The binder covered a largely helical face of a bacterial DUF6429 domain-containing protein, where acidic side chains lay among leucines, arginines and a glycine-rich turn. All structures and outcomes here were computed, and none was measured in the lab.

Target sequence: MDEQDIDTDRIDEAVLALMFLTLHDLDRTSGTCRAWKTFDWDALGRLYEGGLINNPVGKAKSVVLTSAGRERCERLFHGLFCARRKASV

Starting antibody Fv: VH: QVQLQQSGPRLVRPSQTLSLTCAISGDSLTSLYFFMSWIRQSPSRGLEWLGRTVVNADGRNYYAVSVKSRITVNPDTSRNQFTLQLNSVTPEDTALYYCARLKYLSKNSYYFQYWGQGTLVTVSS VL: QSALTQPASVSGSPGQSITISCTGTSSDVGNYNSVSWYQQHPDKAPKVLLYDVSKRLSGVSSRFSGSKSGNTASLTISGLQAEDQADYHCSSYAGDNTFVFGGGTKLTVL

Folding the sequences together gives this model.
């Protein structure tokens, strides 16, 4: 198995999705909120550079999700982890 | 696999704005973001990195010091495109311009994974 | 001028090994393990061979290898073949979210 088999884009989707489980401190004016940041540092770095979270470096155990990050977090969580009913079509 | 298709004018007059478009297609695009760079090549300077942008509204963009006062890269997320604008061009901006997908794993781990076909831009009267 | 120094040209005969150097400073090559190497045939876009100094992309021949010592990275091509005749470029992270390239090296296979 070589390095090209690891899909970092899918890792970042999973990390952002799992942040849903620890969302807190919603700021209704800005549309941002916080989540715990105990994940791979390189994944957090990519999410920061992609504009989905604010800078994860610091002493706090949480990170701020941007409004776009929060919206995507919610969509990804439900798309990846919610149980599906049997298909009707 | 990702493909990058470049378009834009090949002749620009001095003091005008150079504008180039890079369209991204393929099966590997993430719904979150992707990182892209503009790189130009000339006989006198070789390859020169110009900047990095991301196709997300709030993404972090960075530009080379040599051009950062004159450069803007505008993502169009609905078309998976980037448009480079370089203002106030001179003949020294004559080069073969590439867009390239940056595989950015961290600030210490990266490579320019896929490259467009290149667009030769001449700046002259 | 380029931020990273490469020899303008190198040459070798089929079957031999050659090494292309890429010298930066303690602020780029010396400080980071982020060197990548690109092969460019005439009238073609560059193609990545190696990243992170020595890691080969899938599908790149094991004849290509990379190393670094101090401020100098090296690309070694063993078992030279005619199709290896091309320009070779190095790149490095240079701090402050910036990247730099070397001036390029023309490899001639004799």

Binder residues are marked HC (heavy chain) or LC (light chain) and numbered sequentially along each chain; unmarked residues are the target's. At the start, the heavy-chain loops made most of the contacts, spanning the helix that carried D9, D12 and E13 and the stretch from R46 to L52. Each mutant was made from the best design so far, called the parent sequence.

## Mutant 1: HC Y111→R

HC Y111, in CDR-H3, only grazed Q4. Its mutation to arginine was evaluated for its effect on binding, and the prediction was strongly unfavorable. The mutant could not be placed reliably on the target, and so faint an original contact did not explain the loss.

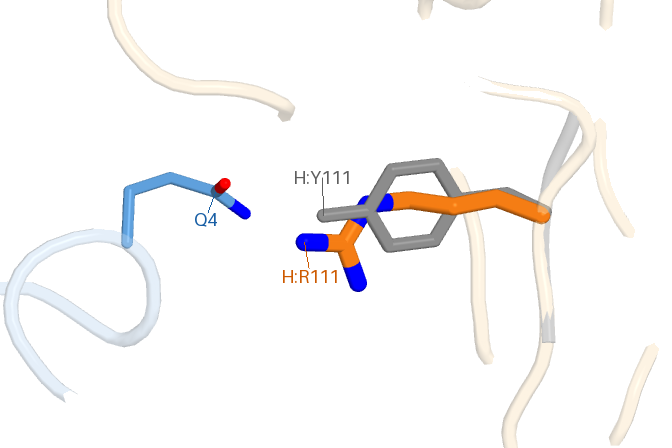
HC Y111→R laid onto the parent's pose near Q4, with the old side chain gray, the new one orange and the target's residue blue. In every panel, a dashed line is a polar contact in that particular model; the text follows the consensus of the predictions, so the two can differ.

## Mutant 2: HC Y104→F and HC S106→A

In CDR-H3, HC Y104 brushed R46 and HC S106 brushed D42. With phenylalanine and alanine in their places, the binder was predicted to underperform the parent sequence. Its position on the target became uncertain. Each mutation removed a hydroxyl beside a charged surface, and either could have been responsible.

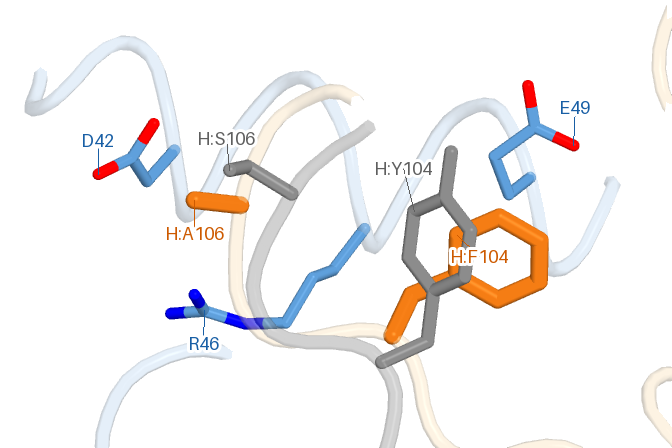
HC Y104→F and HC S106→A, with target residues D42, R46 and E49.

## Mutant 3: HC V54→K, HC G59→Q and HC Y111→N

In CDR-H2, HC V54 and HC G59 lightly touched E49 and G50, the latter also reaching G51, while HC Y111 grazed Q4. In the triple mutant, predicted recognition of the target was far poorer than in the parent sequence. No dependable binding geometry emerged. Longer side chains may have crowded the glycine turn, although losing HC Y111 had already proved costly alone.

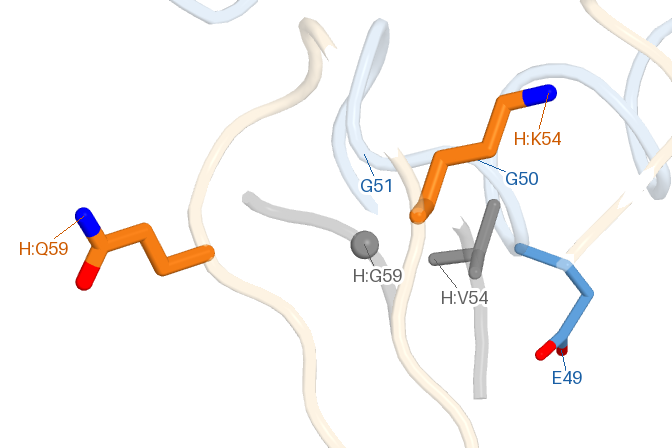
HC V54→K and HC G59→Q beside the target's E49, G50 and G51.

## Mutant 4: HC F35→R and HC R60→Y

HC F35, in CDR-H1, rested against E49 and G50. HC R60, in CDR-H2, lay along Y48 and E49 and shared a backbone-to-backbone hydrogen bond with E49. Compared with the parent sequence, the binder carrying both mutations showed a loss of predicted affinity. Its placement was unreliable, but a flexible, charged arginine may have been a poor substitute for a flat ring against glycine.

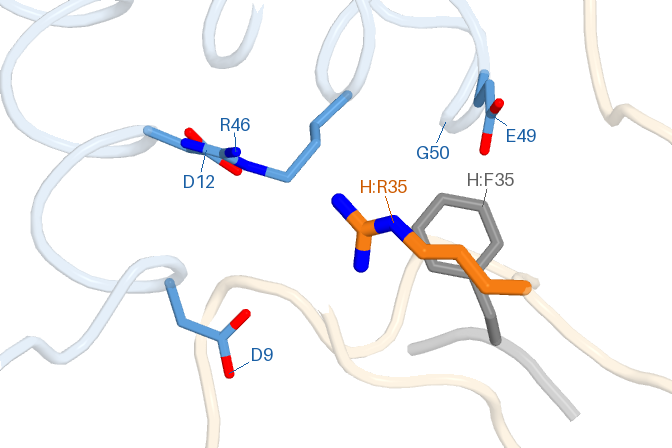
HC F35→R among target residues D9, D12, R46, E49 and G50.

## Mutant 5: HC M36→L, HC Y104→R and HC N108→D

HC M36 in CDR-H1 and HC N108 in CDR-H3 had no lasting target contact, and HC Y104 only brushed R46. With all three mutations present, the binder's hold was predicted to tighten greatly, and this mutant became the parent sequence.

HC R104 hydrogen-bonded to the backbone of G45 and leaned on E49, while the other two new residues still made no steady contact. A positive side chain beside a glutamate was a plausible source of the gain, though no mutant isolated it.

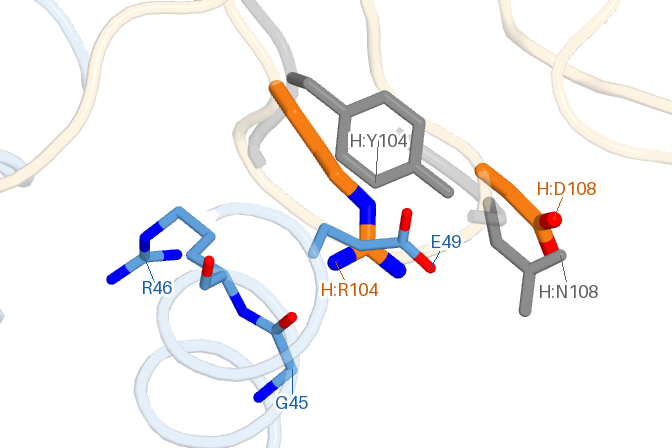
HC Y104→R and HC N108→D, with the target's G45, R46 and E49.

## Mutant 6: LC L57→P

LC L57, in CDR-L2, had touched Q4 at the start but had no steady contact in the new parent. Proline was assessed here, and the computed effect on binding was favorable, so it was carried forward. It made no steady contact either, leaving the gain unexplained. Proline restricts the backbone and may have steadied the loop.

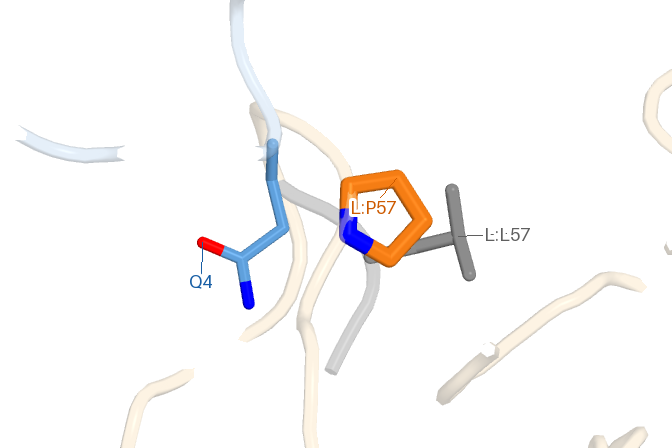
LC L57→P, shown with the target's Q4.

## Mutant 7: HC V55→T and LC R56→K

HC V55, in CDR-H2, had no regular target partner, and LC R56, in CDR-L2, skimmed D2. With threonine and lysine in place, the binder was predicted to outbind the parent sequence, and both mutations were kept. HC T55 remained without a partner, and LC K56 skimmed Q4 instead. Such marginal contacts did not account for the improvement.

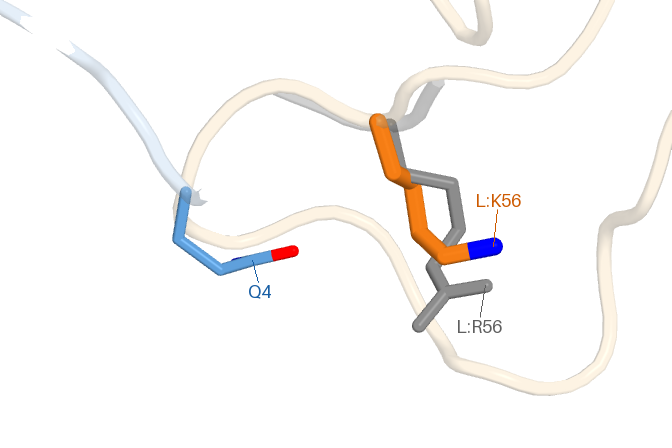
LC R56→K near the target's Q4.

## Mutant 8: HC N56→V, HC K103→R and HC R104→H

In the updated parent, HC N56 of CDR-H2 hydrogen-bonded to R72 and the G50 backbone. In CDR-H3, HC K103 hydrogen-bonded to T8 and formed a salt bridge with D9, while HC R104 lay against E49. Modelled recognition by this mutant was much poorer than by the parent sequence.

HC V56 touched L52 but had no polar side chain to offer, HC R103 only grazed I6 and T8, and HC H104 rested on R46 and E49. The lost hydrogen bonds and salt bridge probably outweighed the added packing.

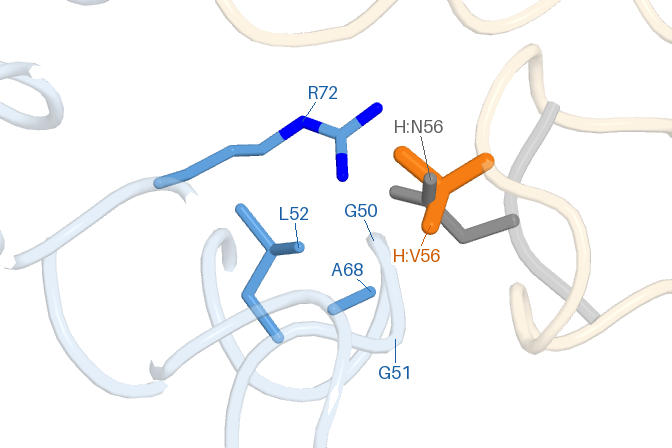
HC N56→V with target residues G50, G51, L52, A68 and R72.

## Mutant 9: HC S31→D, HC L32→Y and HC N56→T

In CDR-H1, the HC S31 backbone hydrogen-bonded to R72, and HC L32 nestled among D12, E13, L52, R72 and L76. HC N56 linked G50 and R72. Relative to the parent sequence, the triple mutant showed a large loss of computed affinity.

HC D31 scarcely reached R72, and HC T56 kept the bond to G50 but not to R72. HC Y32 bonded to the D9 backbone but lost L76. A weakened attachment around R72 was a likely cause, to which any of the three mutations could have contributed.

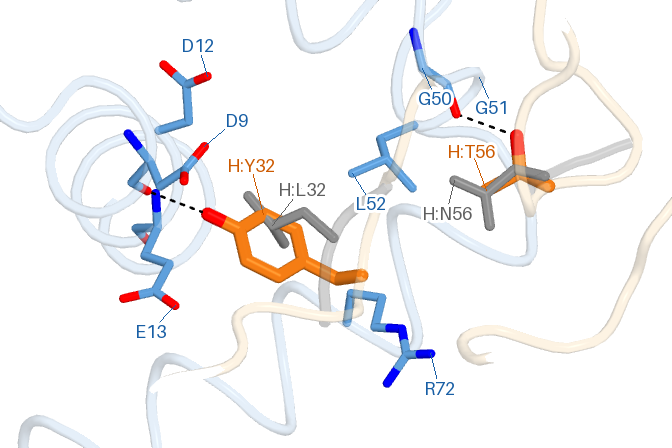
HC L32→Y and HC N56→T, with target residues including D9, E13, G50, L52 and R72.

## Mutant 10: HC K103→R and HC S106→Y

HC K103 engaged T8 and D9, and HC S106 now sat against D42. With arginine and tyrosine substituted, the binder's hold was expected to loosen. HC Y106 still met D42, but HC R103 kept only the T8 bond, and hydrogen bonds to E13 and R72 disappeared elsewhere. Both mutants carrying HC R103 lacked its salt bridge to D9, suggesting that lysine's shape mattered as well as its charge.

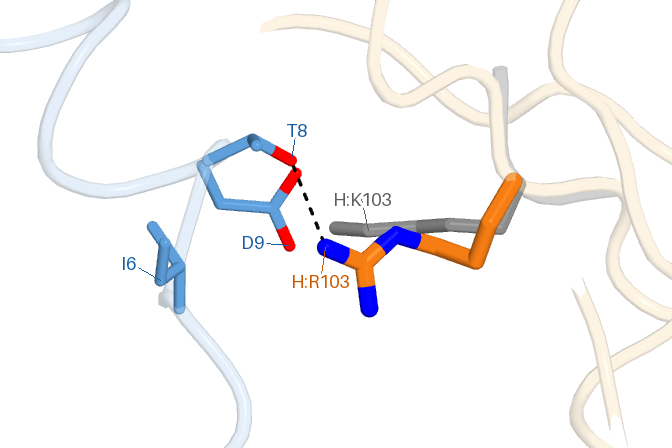
HC K103→R beside the target's I6, T8 and D9.

## Mutant 11: HC R60→N

HC R60 lay along Y48 and E49, with its backbone bonded to that of E49. Asparagine was tested in its place, and the predicted effect on binding was neutral, so the parent sequence stayed. HC N60 lost Y48 but preserved the backbone bond and added a hydrogen bond to E49. The exchange apparently balanced out, helped by a main-chain interaction that either residue could supply.

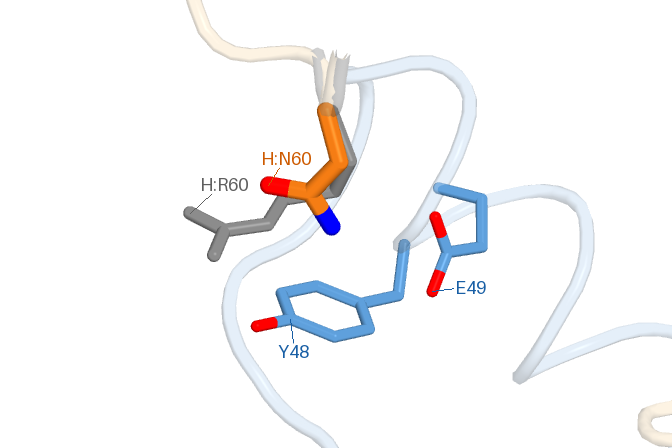
HC R60→N with target residues Y48 and E49.

## Mutant 12: HC L32→E

HC L32 occupied the patch formed by L52, L76, D12, E13 and R72. With glutamate there, the binder was predicted to fall far short of the parent sequence.

HC E32 formed a salt bridge with R75 and still met R72 and L76, but it left D12, E13 and L52. Nearby, HC S31 and HC N56 lost their bonds to R72. A carboxylate was probably ill suited to a site lined with leucines and acids, and a new salt bridge did not compensate.

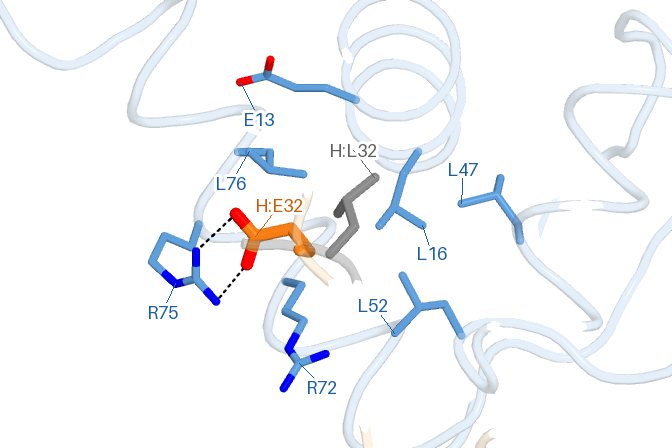
HC L32→E among the target's E13, L16, L47, L52, R72, R75 and L76.

## Mutant 13: HC R104→K

HC R104 leaned on E49. In the lysine mutant, predicted recognition was about equal to that of the parent sequence, which was retained. HC K104 touched R46 and formed a salt bridge with E49, while framework residue HC Y62 lost its hydrogen bond to that glutamate. Either long, positive side chain seemed to serve.

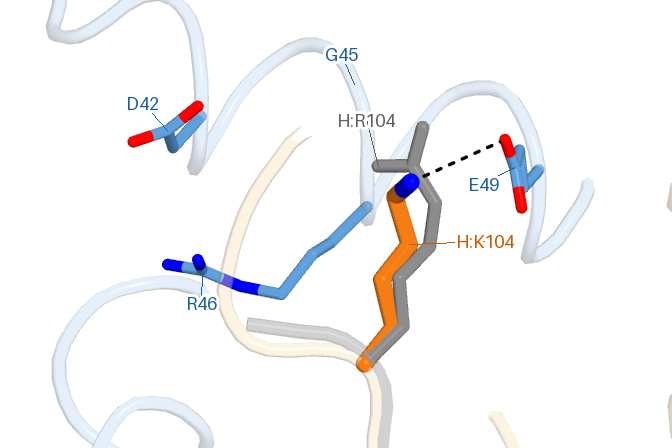
HC R104→K with target residues D42, G45, R46 and E49.

## Mutant 14: HC R52→N and HC R101→L

Both arginines formed salt bridges, HC R52 of CDR-H2 with E49 and HC R101 of CDR-H3 with D9. Against the parent sequence, the double mutant showed a steep drop in predicted affinity. Neither replacement kept steady contact with the target. Pairing these acids with positive charges appeared important, though the share of each bridge remained unknown.

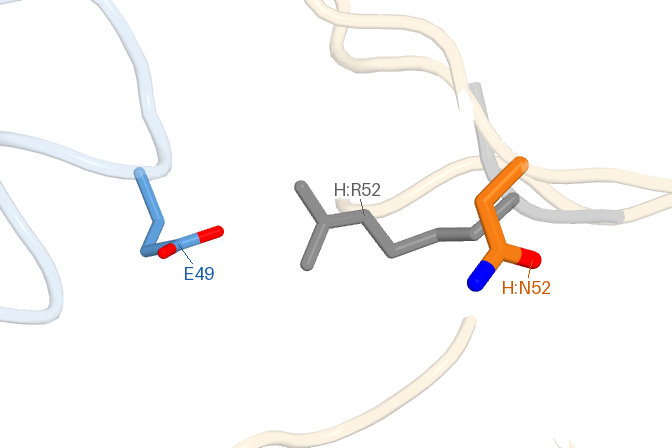
HC R52→N, shown with the target's E49.

## Mutant 15: HC R104→K and HC L105→D

HC R104 touched E49, and the backbone of its neighbor HC L105 hydrogen-bonded to R46. With both mutations present, the binder's grip was predicted to weaken. HC K104 again paired with E49, and HC D105 kept the backbone bond. Since the lysine alone had been neutral, the aspartate was the likely cause. Its contacts did not show why, but negative charge may have been unwelcome on this acidic face.

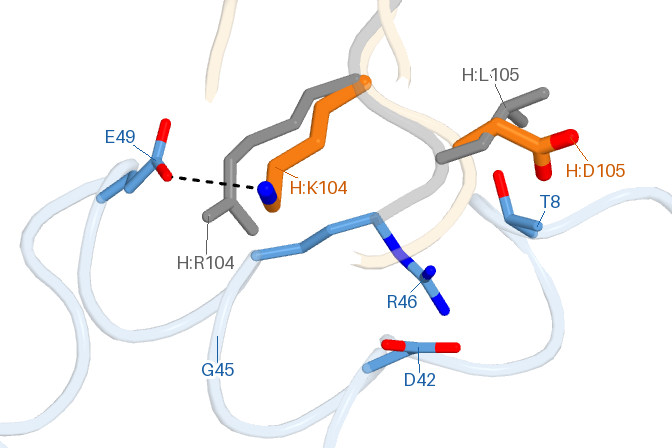
HC R104→K and HC L105→D, with the target's T8, D42, G45, R46 and E49.

## Mutant 16: HC F35→H

HC F35 covered E49 and G50. Histidine was evaluated here, and the binding prediction was strongly unfavorable. HC H35 reached E49 but not G50, and hydrogen bonds to E13 and R72 were lost elsewhere. Together with the earlier mutant carrying arginine here, this suggested a need for a nonpolar ring over the glycine.

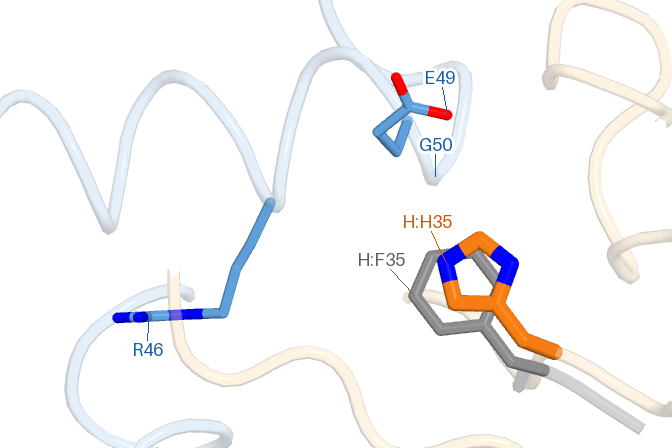
HC F35→H beside target residues R46, E49 and G50.

## Mutant 17: LC Y51→E

LC Y51, a framework residue, made glancing contact with D5. With glutamate in place, the binder was predicted to roughly match the parent sequence, and the mutation was not kept. LC E51 sat close to the like-charged D5, while HC R104 gained contacts with G45 and R46. Those gains may have offset the repulsion, or water may have screened it at this edge of the interface.

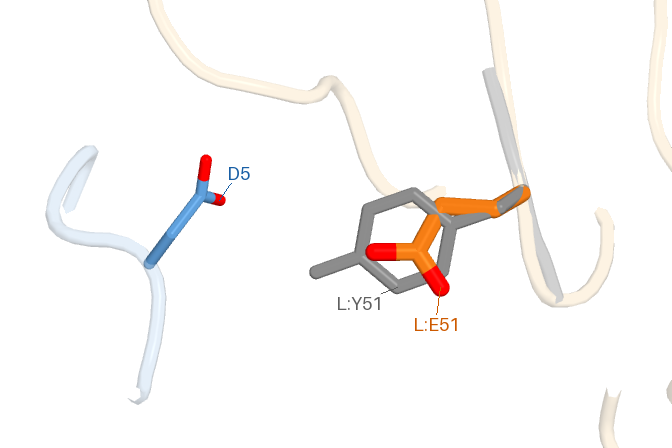
LC Y51→E near the target's D5.

## The final design and the target's preferences

The best design was mutant 7, whose predicted binding was far better than that of the starting Fv, with a confidently modelled interface. It carried HC M36→L, HC V55→T, HC Y104→R, HC N108→D, LC R56→K and LC L57→P.

Final sequence: VH: QVQLQQSGPRLVRPSQTLSLTCAISGDSLTSLYFFLSWIRQSPSRGLEWLGRTVTNADGRNYYAVSVKSRITVNPDTSRNQFTLQLNSVTPEDTALYYCARLKRLSKDSYYFQYWGQGTLVTVSS VL: QSALTQPASVSGSPGQSITISCTGTSSDVGNYNSVSWYQQHPDKAPKVLLYDVSKKPSGVSSRFSGSKSGNTASLTISGLQAEDQADYHCSSYAGDNTFVFGGGTKLTVL

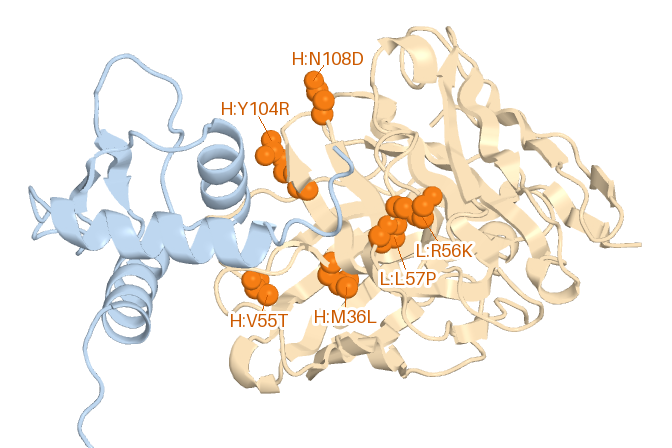
The whole final complex, with the target pale blue, the binder pale orange and side chains that differ from the start as orange spheres.

The predictions favored a heavy-chain interface that met the target's acids with positive side chains: HC R101 and HC K103 at D9, and HC R52 with arginine or lysine at HC 104 beside E49. They favored nonpolar residues where the fit was close, namely leucine at HC 32 against L52 and L76, and phenylalanine at HC 35 over G50. Asparagine appeared to suit HC 56 by linking G50 and R72, whereas HC 60 accepted arginine or asparagine. Proline at LC 57 and tyrosine at HC 111 were also preferred, for reasons the contacts did not reveal.

The predictions argued against an acid at HC 32 or HC 105, a polar side chain at HC 35, and removing HC R52 and HC R101 together. Even arginine for lysine at HC 103 looked risky, although it was tried only alongside other mutations.